Designing a minibinder against a Lachnospiraceae barstar domain protein

The binder covers a largely acidic surface of helices and loops, interrupted by aromatic and aliphatic side chains, on a barstar domain-containing protein from Lachnospiraceae. The binder has 85 residues and meets this surface mainly with its first two helices. All structures and binding effects described here are computed, not measured.

Target sequence: MENWREHLKDKPVKYWIRTEIEEIIKEKSVDRKRFYEYSKTKYQKIINEFYYAFADHKKYPKVELNYCWLHFRQELKKIDCISETIGWECMLAKIKERLSYDWNKKVYLILSDGWVYEGYIDNIIDVLEEVDGLLEDFYIVTPQFDKFAAYSDDGQCLVFYEK

Starting binder: MDEEEEERLEARRERREAINRFYREFPSEGNSAFRRMFRRFFRLFRRLRRRSGGSDPASRNRLFLRRLQLFMRFFRRFFRFRRRR

A model of the two together, with the target as the first chain:
Amino acid sequence: MENWREHLKDKPVKYWIRTEIEEIIKEKSVDRKRFYEYSKTKYQKIINEFYYAFADHKKYPKVELNYCWLHFRQELKKIDCISETIGWECMLAKIKERLSYDWNKKVYLILSDGWVYEGYIDNIIDVLEEVDGLLEDFYIVTPQFDKFAAYSDDGQCLVFYEK
Amino acid sequence: MDEEEEERLEARRERREAINRFYREFPSEGNSAFRRMFRRFFRLFRRLRRRSGGSDPASRNRLFLRRLQLFMRFFRRFFRFRRRR
């Protein structure tokens, strides 16, 4: 419940990627109604729901986003695995293709250090294009928590899963 | 958590600390040109990390940290030049 907060308490340094995302929103004039940081009082609920939906929480009961992709349940359906060798922009374009859902609905972008954003896929992709090389793990999940994309700077591919 | 996973977490902590030191040393708040240039250098680091191609996380991490140090030396001269104008 509080283990990631206690870990963050031991690291007084501000997380830099959140600051870069804010600058990118300004630079590209991203519509903040279409992409924004999710409510800080509620985003732990989104993280918990993601974790309990997709991680093997019986074997790994502590909610942890860092390297969460190593702890996904084995019965998840792996739909596609896109190598980073095709290039960042091509990799991100697969998110739009594979997570094509109701175009009128927002999805969640979950970062490995616990920040959560909500927005439309096109706006998420516009922001992520600018941070190639700066991201660690991220997850993009549909609001039904039934399918998602997972990326890690240490995993070398973008993987798509369904329940 | 197994030993390989602990090693990965420690490498990630080291990278976060190094990048945070970079942003503290080179304040760019409100300067979009600097921030864009920083992002371009980090994009280059990703490409070079992939090419230098030690498959193990520790080797890739050491190379990343070494290149960031070289980049910081370059930026220290750039920031000193700006201050001396």

Each mutant is compared with the parent sequence, meaning the best design so far. Edited residues always belong to the binder, and the partners they touch belong to the target.

1. Problem: Leu9 in helix 1 rests against the target's Tyr67, and Ser32 in helix 2 against Glu27. Is predicted binding lost with arginine in place of both? Solution: No, it is gained, and this mutant becomes the parent sequence. Arg9 keeps the Tyr67 contact, adding a salt bridge to the target's Glu64 and a hydrogen bond to the Asn66 backbone. Arg32 still lies against Glu27. Long cationic side chains plausibly suit these acidic surroundings, though neither edit is tested alone.

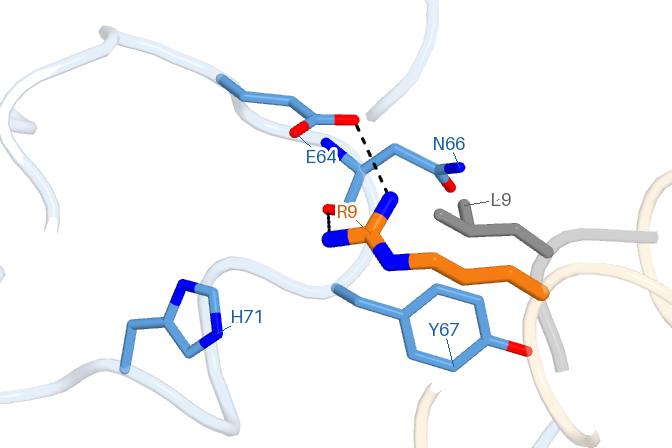
Arginine in place of Leu9 near the target's Glu64, Asn66, Tyr67 and His71, with the old side chain gray, the new one orange and target residues blue. Dashes in these pictures mark polar contacts in a single prediction; only those that persist from model to model count as bonds in the text.

2. Problem: Tyr23 in helix 1 touches the target's Trp16 and hydrogen-bonds to Glu20, while Phe42 in helix 2 covers Gly133 and Leu134. Does aspartate in place of Tyr23, with tyrosine in place of Phe42, improve predicted recognition? Solution: No, recognition worsens greatly. Tyr42 keeps the same partners, but Asp23 only grazes Trp16. Trading an aromatic ring for a negative charge near the target's Glu20 may be the cost.

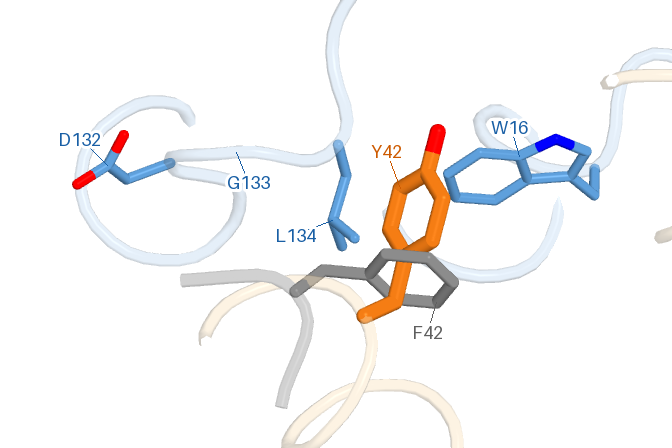
Tyrosine in place of Phe42, with the target's Trp16, Asp132, Gly133 and Leu134.

3. Problem: Arg9 engages the target's Glu64, Asn66 and Tyr67, and Ile19, also in helix 1, leans on Trp16. Will glutamate in place of Arg9 and methionine in place of Ile19 let the modelled binder engage more strongly? Solution: No, less strongly. Met19 still reaches Trp16, whereas Glu9 merely brushes Tyr67. Charge reversal near the target's Glu64 is the likelier cause.

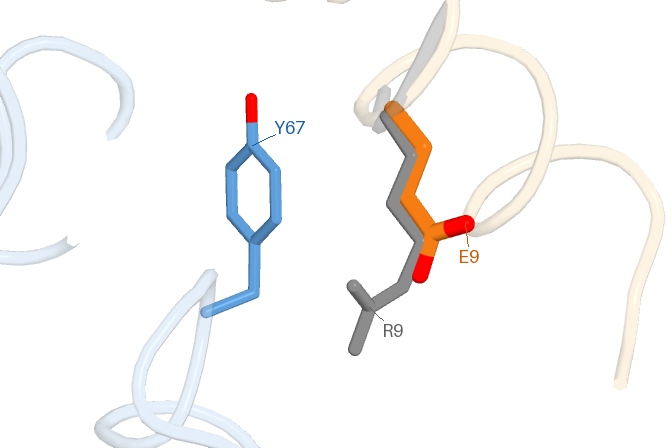
Glutamate in place of Arg9 beside the target's Tyr67, with the old binder laid onto the new pose.

4. Problem: Arg12 in helix 1 forms salt bridges with the target's Asp137 and Asp153, hydrogen-bonds to Asn66 and Ser152, and touches Tyr67 and Glu136. Phe42 covers Gly133 and Leu134. Is isoleucine in place of Arg12, with tyrosine in place of Phe42, predicted to outperform the parent sequence? Solution: No, it underperforms badly, and the binder shifts. Ile12 retains only nonpolar contact with Asn66 and Tyr67, probably leaving the aspartates uncompensated. Tyr42 keeps its partners, but appears in both this mutant and mutant 2, so it may share the blame.

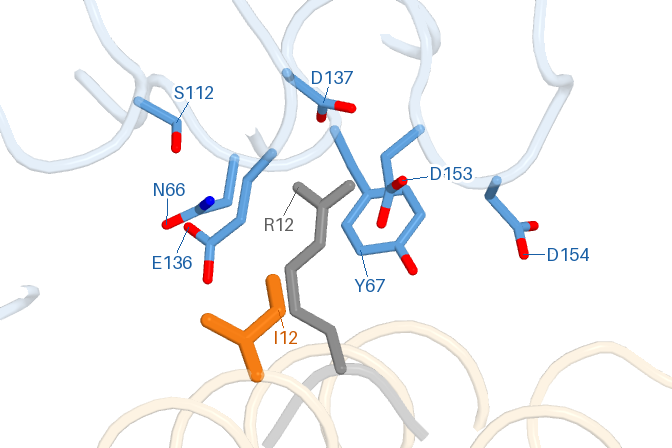
Isoleucine in place of Arg12, with the target's Asn66, Tyr67, Ser112, Glu136, Asp137, Asp153 and Asp154.

5. Problem: Arg9 pairs with the target's Glu64 and Arg15 with Asp153, while Arg50 in helix 2 just reaches Glu84. How does histidine in place of Arg9 and Arg50, with tyrosine in place of Arg15, rank in predicted binding? Solution: Below the parent sequence. His9 touches Asn66 and Tyr67, Tyr15 touches Glu136, and His50 meets Glu84 and hydrogen-bonds to Gln156. These mostly neutral contacts apparently cannot repay the lost salt bridges.

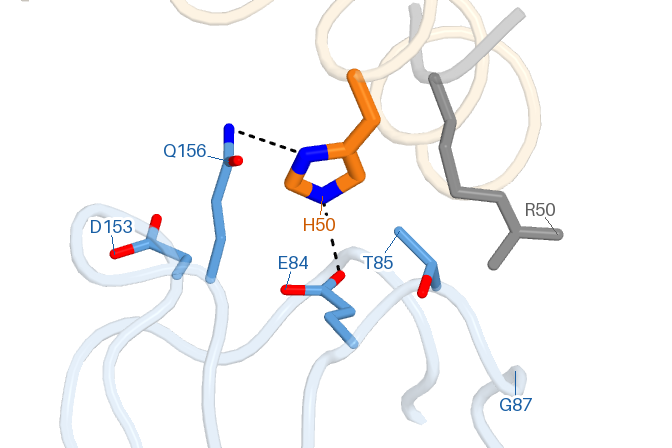
Histidine in place of Arg50, with the target's Glu84, Thr85, Gly87, Asp153 and Gln156.

6. Problem: Arg12 binds the target's Asp137 and Asp153. In helix 2, Arg35 pairs with Glu20 and touches Glu23, and Arg49 skims Gln156. With asparagine in place of Arg12 and Arg35, and threonine in place of Arg49, is predicted binding stronger or weaker? Solution: Much weaker, with a shifted pose. Asn12 hydrogen-bonds to Asn66 and Glu136 but misses the aspartates, and Asn35 and Thr49 find no lasting partner. Short, neutral side chains seem to lack the needed reach and charge.

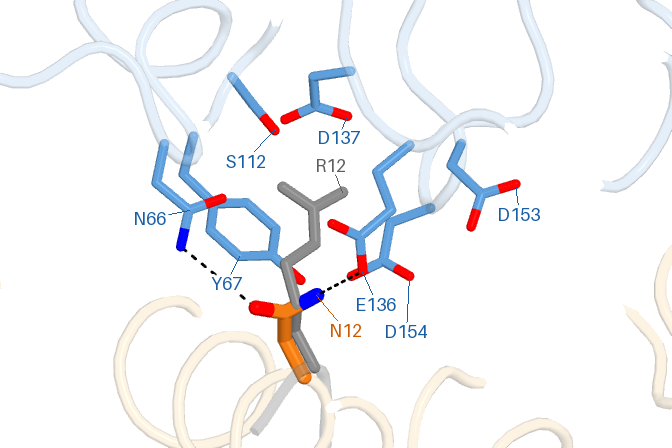
Asparagine in place of Arg12, with the target's Asn66, Tyr67, Ser112, Glu136, Asp137, Asp153 and Asp154.

7. Problem: In helix 2, Arg36 pairs with the target's Glu27, and Arg39 bridges Glu20 and Glu27 while touching Ile24. Pro57 in helix 3 grazes Asp154. Is predicted binding lost with glutamine in place of Arg36, phenylalanine in place of Arg39 and arginine in place of Pro57? Solution: Yes, it declines steeply. Gln36 loses contact, Phe39 lies against Glu20 and Leu134, and Arg57 only grazes Asp154. The binder's Arg32 picks up Glu27, but the target's glutamates probably need more positive charge than remains.

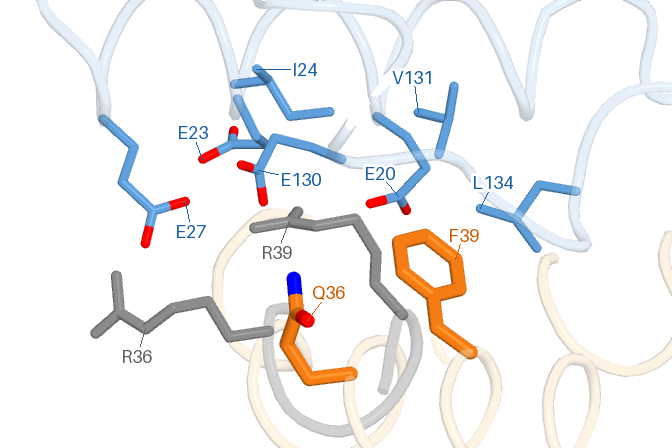
Phenylalanine in place of Arg39 and glutamine in place of Arg36, with the target's Glu20, Glu23, Ile24, Glu27, Glu130, Val131 and Leu134.

8. Problem: Arg12 and Arg15 share the target's Asp153, and Arg12 also holds Asp137 and Asn66. Does lysine in place of Arg12, with methionine in place of Arg15, improve predicted recognition? Solution: No, it worsens sharply, and the binder cannot be placed reliably. Lysine keeps the charge but lacks arginine's broad hydrogen-bonding group, which may matter here. Losing the charge at position 15 could also contribute.

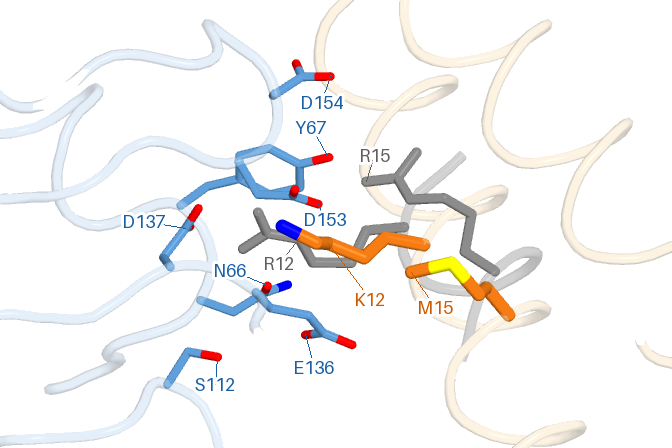
Lysine in place of Arg12 and methionine in place of Arg15, with the target's Asn66, Tyr67, Ser112, Glu136, Asp137, Asp153 and Asp154.

9. Problem: Arg15 pairs with the target's Asp153. Arg43 in helix 2 pairs with Glu130, hydrogen-bonds to the Glu129 backbone and touches Asp132. Will histidine in place of Arg15 and tyrosine in place of Arg43 let the modelled binder engage more strongly? Solution: No, far less strongly. No dependable arrangement emerges, so new contacts cannot be read. Removing a salt bridge from each main helix may loosen both at once.

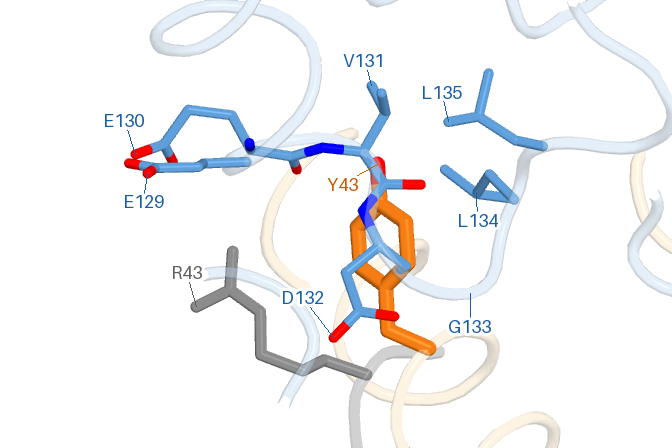
Tyrosine in place of Arg43, laid onto the earlier design's pose beside target residues Glu129 through Leu135.

10. Problem: Arg12 and Arg15 face the target's Asp153, and Arg36 faces Glu27, all in salt bridges. Is glutamate in place of Arg12, lysine in place of Arg15 and tyrosine in place of Arg36 predicted to outperform the parent sequence? Solution: No, it falls far short, and its position on the target is uncertain. Glu12 would plausibly repel the target's aspartates, though the edits cannot be separated.

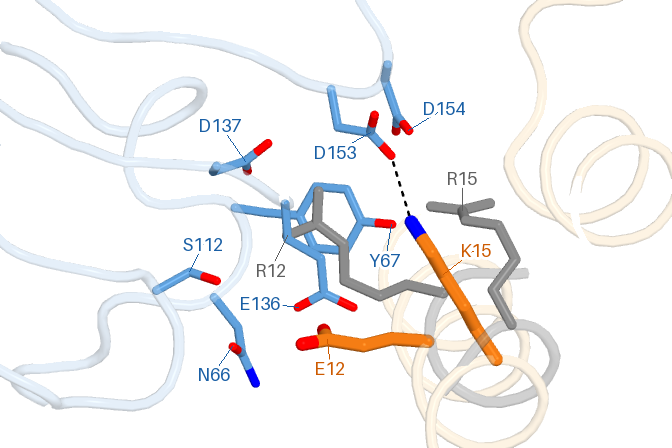
Glutamate in place of Arg12 and lysine in place of Arg15, with the target's Asn66, Tyr67, Ser112, Glu136, Asp137, Asp153 and Asp154.

11. Problem: Arg24 in helix 1 touches the target's Val13, Arg39 pairs with Glu20 and Glu27, and Arg43 with Glu130. How does asparagine in place of Arg24, proline in place of Arg39 and threonine in place of Arg43 rank in predicted binding? Solution: Far below the parent sequence. Asn24 brushes Trp16, Pro39 touches Leu134, and Thr43 hydrogen-bonds to the Asp132 backbone. The lost salt bridges probably matter, and proline may also distort helix 2.

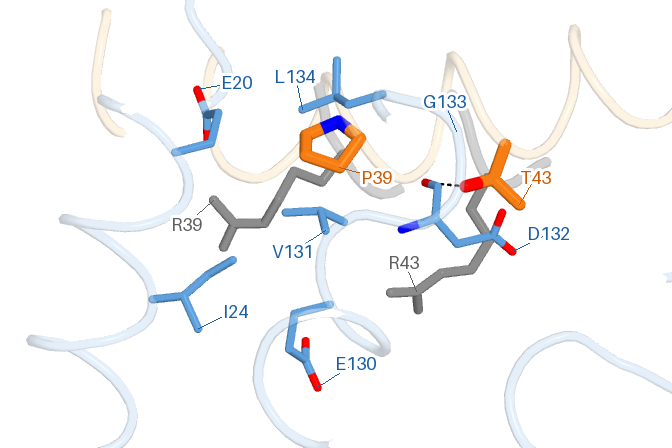
Proline in place of Arg39 and threonine in place of Arg43, with the target's Glu20, Ile24 and Glu130 through Leu134.

12. Problem: Arg12 and Arg15 bind the target's Asp153, and Phe42 covers Gly133 and Leu134. With leucine in place of Arg12, lysine in place of Arg15 and proline in place of Phe42, is predicted binding stronger or weaker? Solution: Much weaker, with no trustworthy pose. Leucine cannot pair with aspartates, and proline removes a ring contact while risking a kinked helix. Either could account for the drop.

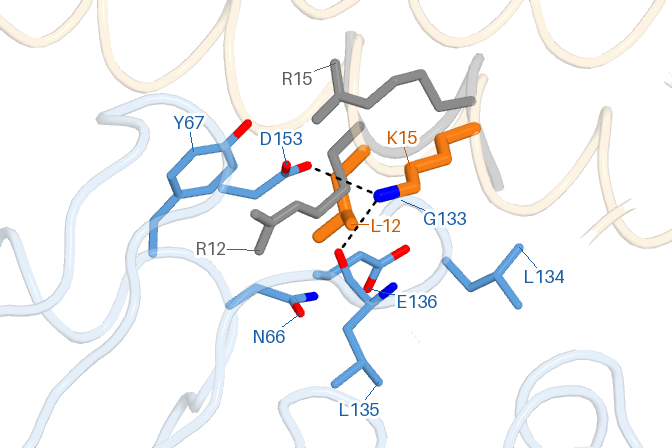
Leucine in place of Arg12 and lysine in place of Arg15, with the target's Asn66, Tyr67, Gly133 through Glu136, and Asp153.

13. Problem: Arg8 in helix 1 touches the target's Tyr67 and pairs with Asp154, Arg24 touches Val13, and Arg47 in helix 2 has no regular partner. Is predicted binding lost with tryptophan in place of Arg8, glutamine in place of Arg24 and glutamate in place of Arg47? Solution: No, it is gained, and this mutant becomes the parent sequence. Trp8 keeps a backbone hydrogen bond to Tyr67 and spreads over Tyr67, Trp69 and Leu70, while the binder's Arg12 takes up Asp154. Gln24 skims Pro12, and Glu47 sits near the like-charged Asp132. Covering the hydrophobic patch is the most plausible benefit, although tryptophan is not tested alone.

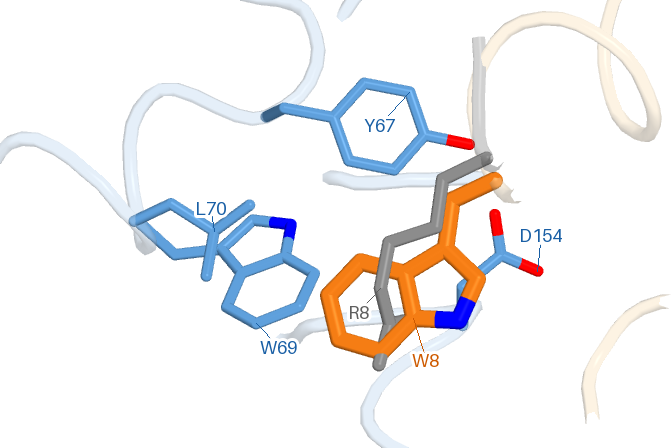
Tryptophan in place of Arg8, with the target's Tyr67, Trp69, Leu70 and Asp154.

14. Problem: Asn20 in helix 1 touches the target's Val13 and hydrogen-bonds to the Lys14 backbone. Nearby Glu17 and the loop residue Pro27 have no stable partners. Does alanine in place of Glu17, aspartate in place of Asn20 and glycine in place of Pro27 improve predicted recognition? Solution: No, recognition worsens. Ala17 and Gly27 stay clear of the target, and Asp20 only brushes Lys14 and Trp16. Losing asparagine's hydrogen-bond donor may hurt, as may a more flexible loop.

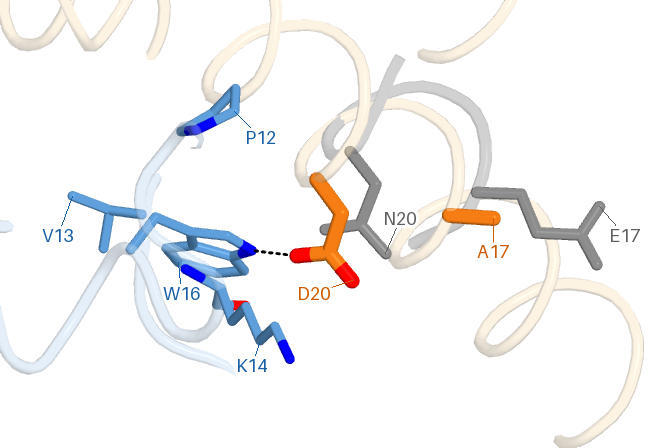
Aspartate in place of Asn20 and alanine in place of Glu17, with the target's Pro12, Val13, Lys14 and Trp16.

15. Problem: Arg35 pairs with the target's Glu20, the loop residue Asp56 makes no persistent contact, and Arg60 in helix 3 hydrogen-bonds to Gln156 and the Asp154 backbone. Will phenylalanine in place of Arg35, glutamate in place of Asp56 and alanine in place of Arg60 let the modelled binder engage more strongly? Solution: No, far less strongly. None of the new side chains holds on to the target, suggesting that one or both arginines supply useful polar contacts.

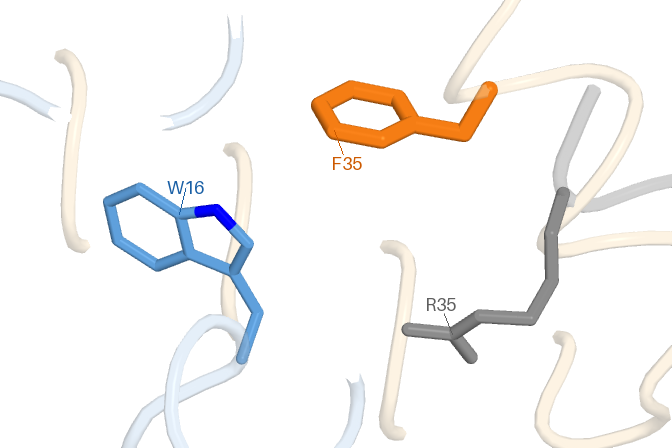
Phenylalanine in place of Arg35 and the target's Trp16, with the old binder laid onto the new pose.

16. Problem: In helix 1, Glu5 touches the target's Leu70 and hydrogen-bonds to His71. Arg16 pairs with Asp113 and Glu136, hydrogen-bonds to Asn66 and, like Tyr23, touches Trp16. Is aspartate in place of Glu5, alanine in place of Arg16 and tryptophan in place of Tyr23 predicted to outperform the parent sequence? Solution: No, it underperforms by a wide margin. Ala16 loses contact, Asp5 hardly reaches Leu70 and His71, and Trp23 skims Glu20. The binder's Trp8 also leaves Leu70. Losing Arg16's network is a likely cause, though all the edited positions give up contacts.

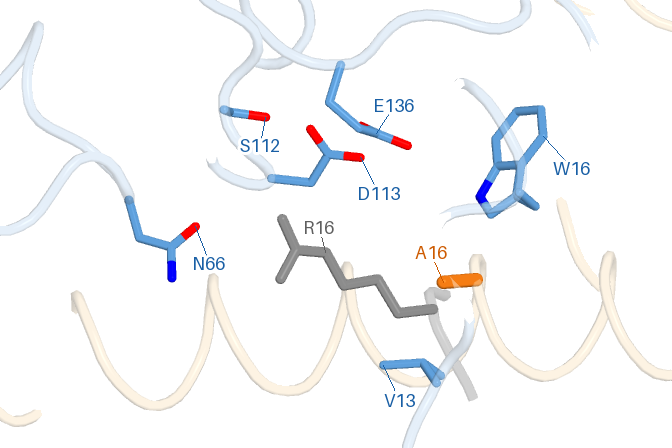
Alanine in place of Arg16, with the target's Val13, Trp16, Asn66, Ser112, Asp113 and Glu136.

The best design is mutant 13, which carries Trp8, Arg9, Gln24, Arg32 and Glu47. It is predicted to bind far better than the starting binder, with a confidently modelled interface.

Final binder: MDEEEEEWREARRERREAINRFYQEFPSEGNRAFRRMFRRFFRLFRELRRRSGGSDPASRNRLFLRRLQLFMRFFRRFFRFRRRR

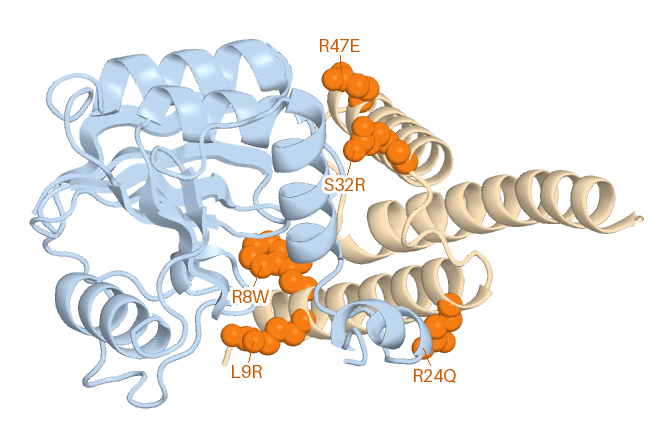
The whole final complex, with the target pale blue, the binder pale orange and side chains that differ from the start as orange spheres.

What does this target want from a binder? The predictions favor arginines facing its acidic groups, although every mutant combines edits, so individual roles are inferred. On helix 1, the binder's Arg12, Arg15 and Arg16 serve the target's Asp113, Glu136, Asp137, Asp153 and Asp154. Every mutant replacing Arg12 fares far worse, even with lysine. On helix 2, Arg35, Arg36 and Arg39 meet the target's Glu20 and Glu27, and Arg43 meets the stretch from Glu129 to Asp132. The binder's Arg46, Arg49, Arg50 and Arg60 add polar contacts around the target's Glu84, Asp153 and Gln156.

Between these charges, the predictions favor covering nonpolar patches: the binder's Trp8 over the target's Tyr67, Trp69 and Leu70, with Arg9 alongside; Ile19 and Tyr23 against the target's Trp16; and Phe42 against its Leu134. They disfavor mutants with acidic residues at binder positions 9, 12, 20 or 23, with prolines inside helix 2, or with neutral side chains replacing salt-bridging arginines, except at position 8, where a hydrophobic patch lies within reach.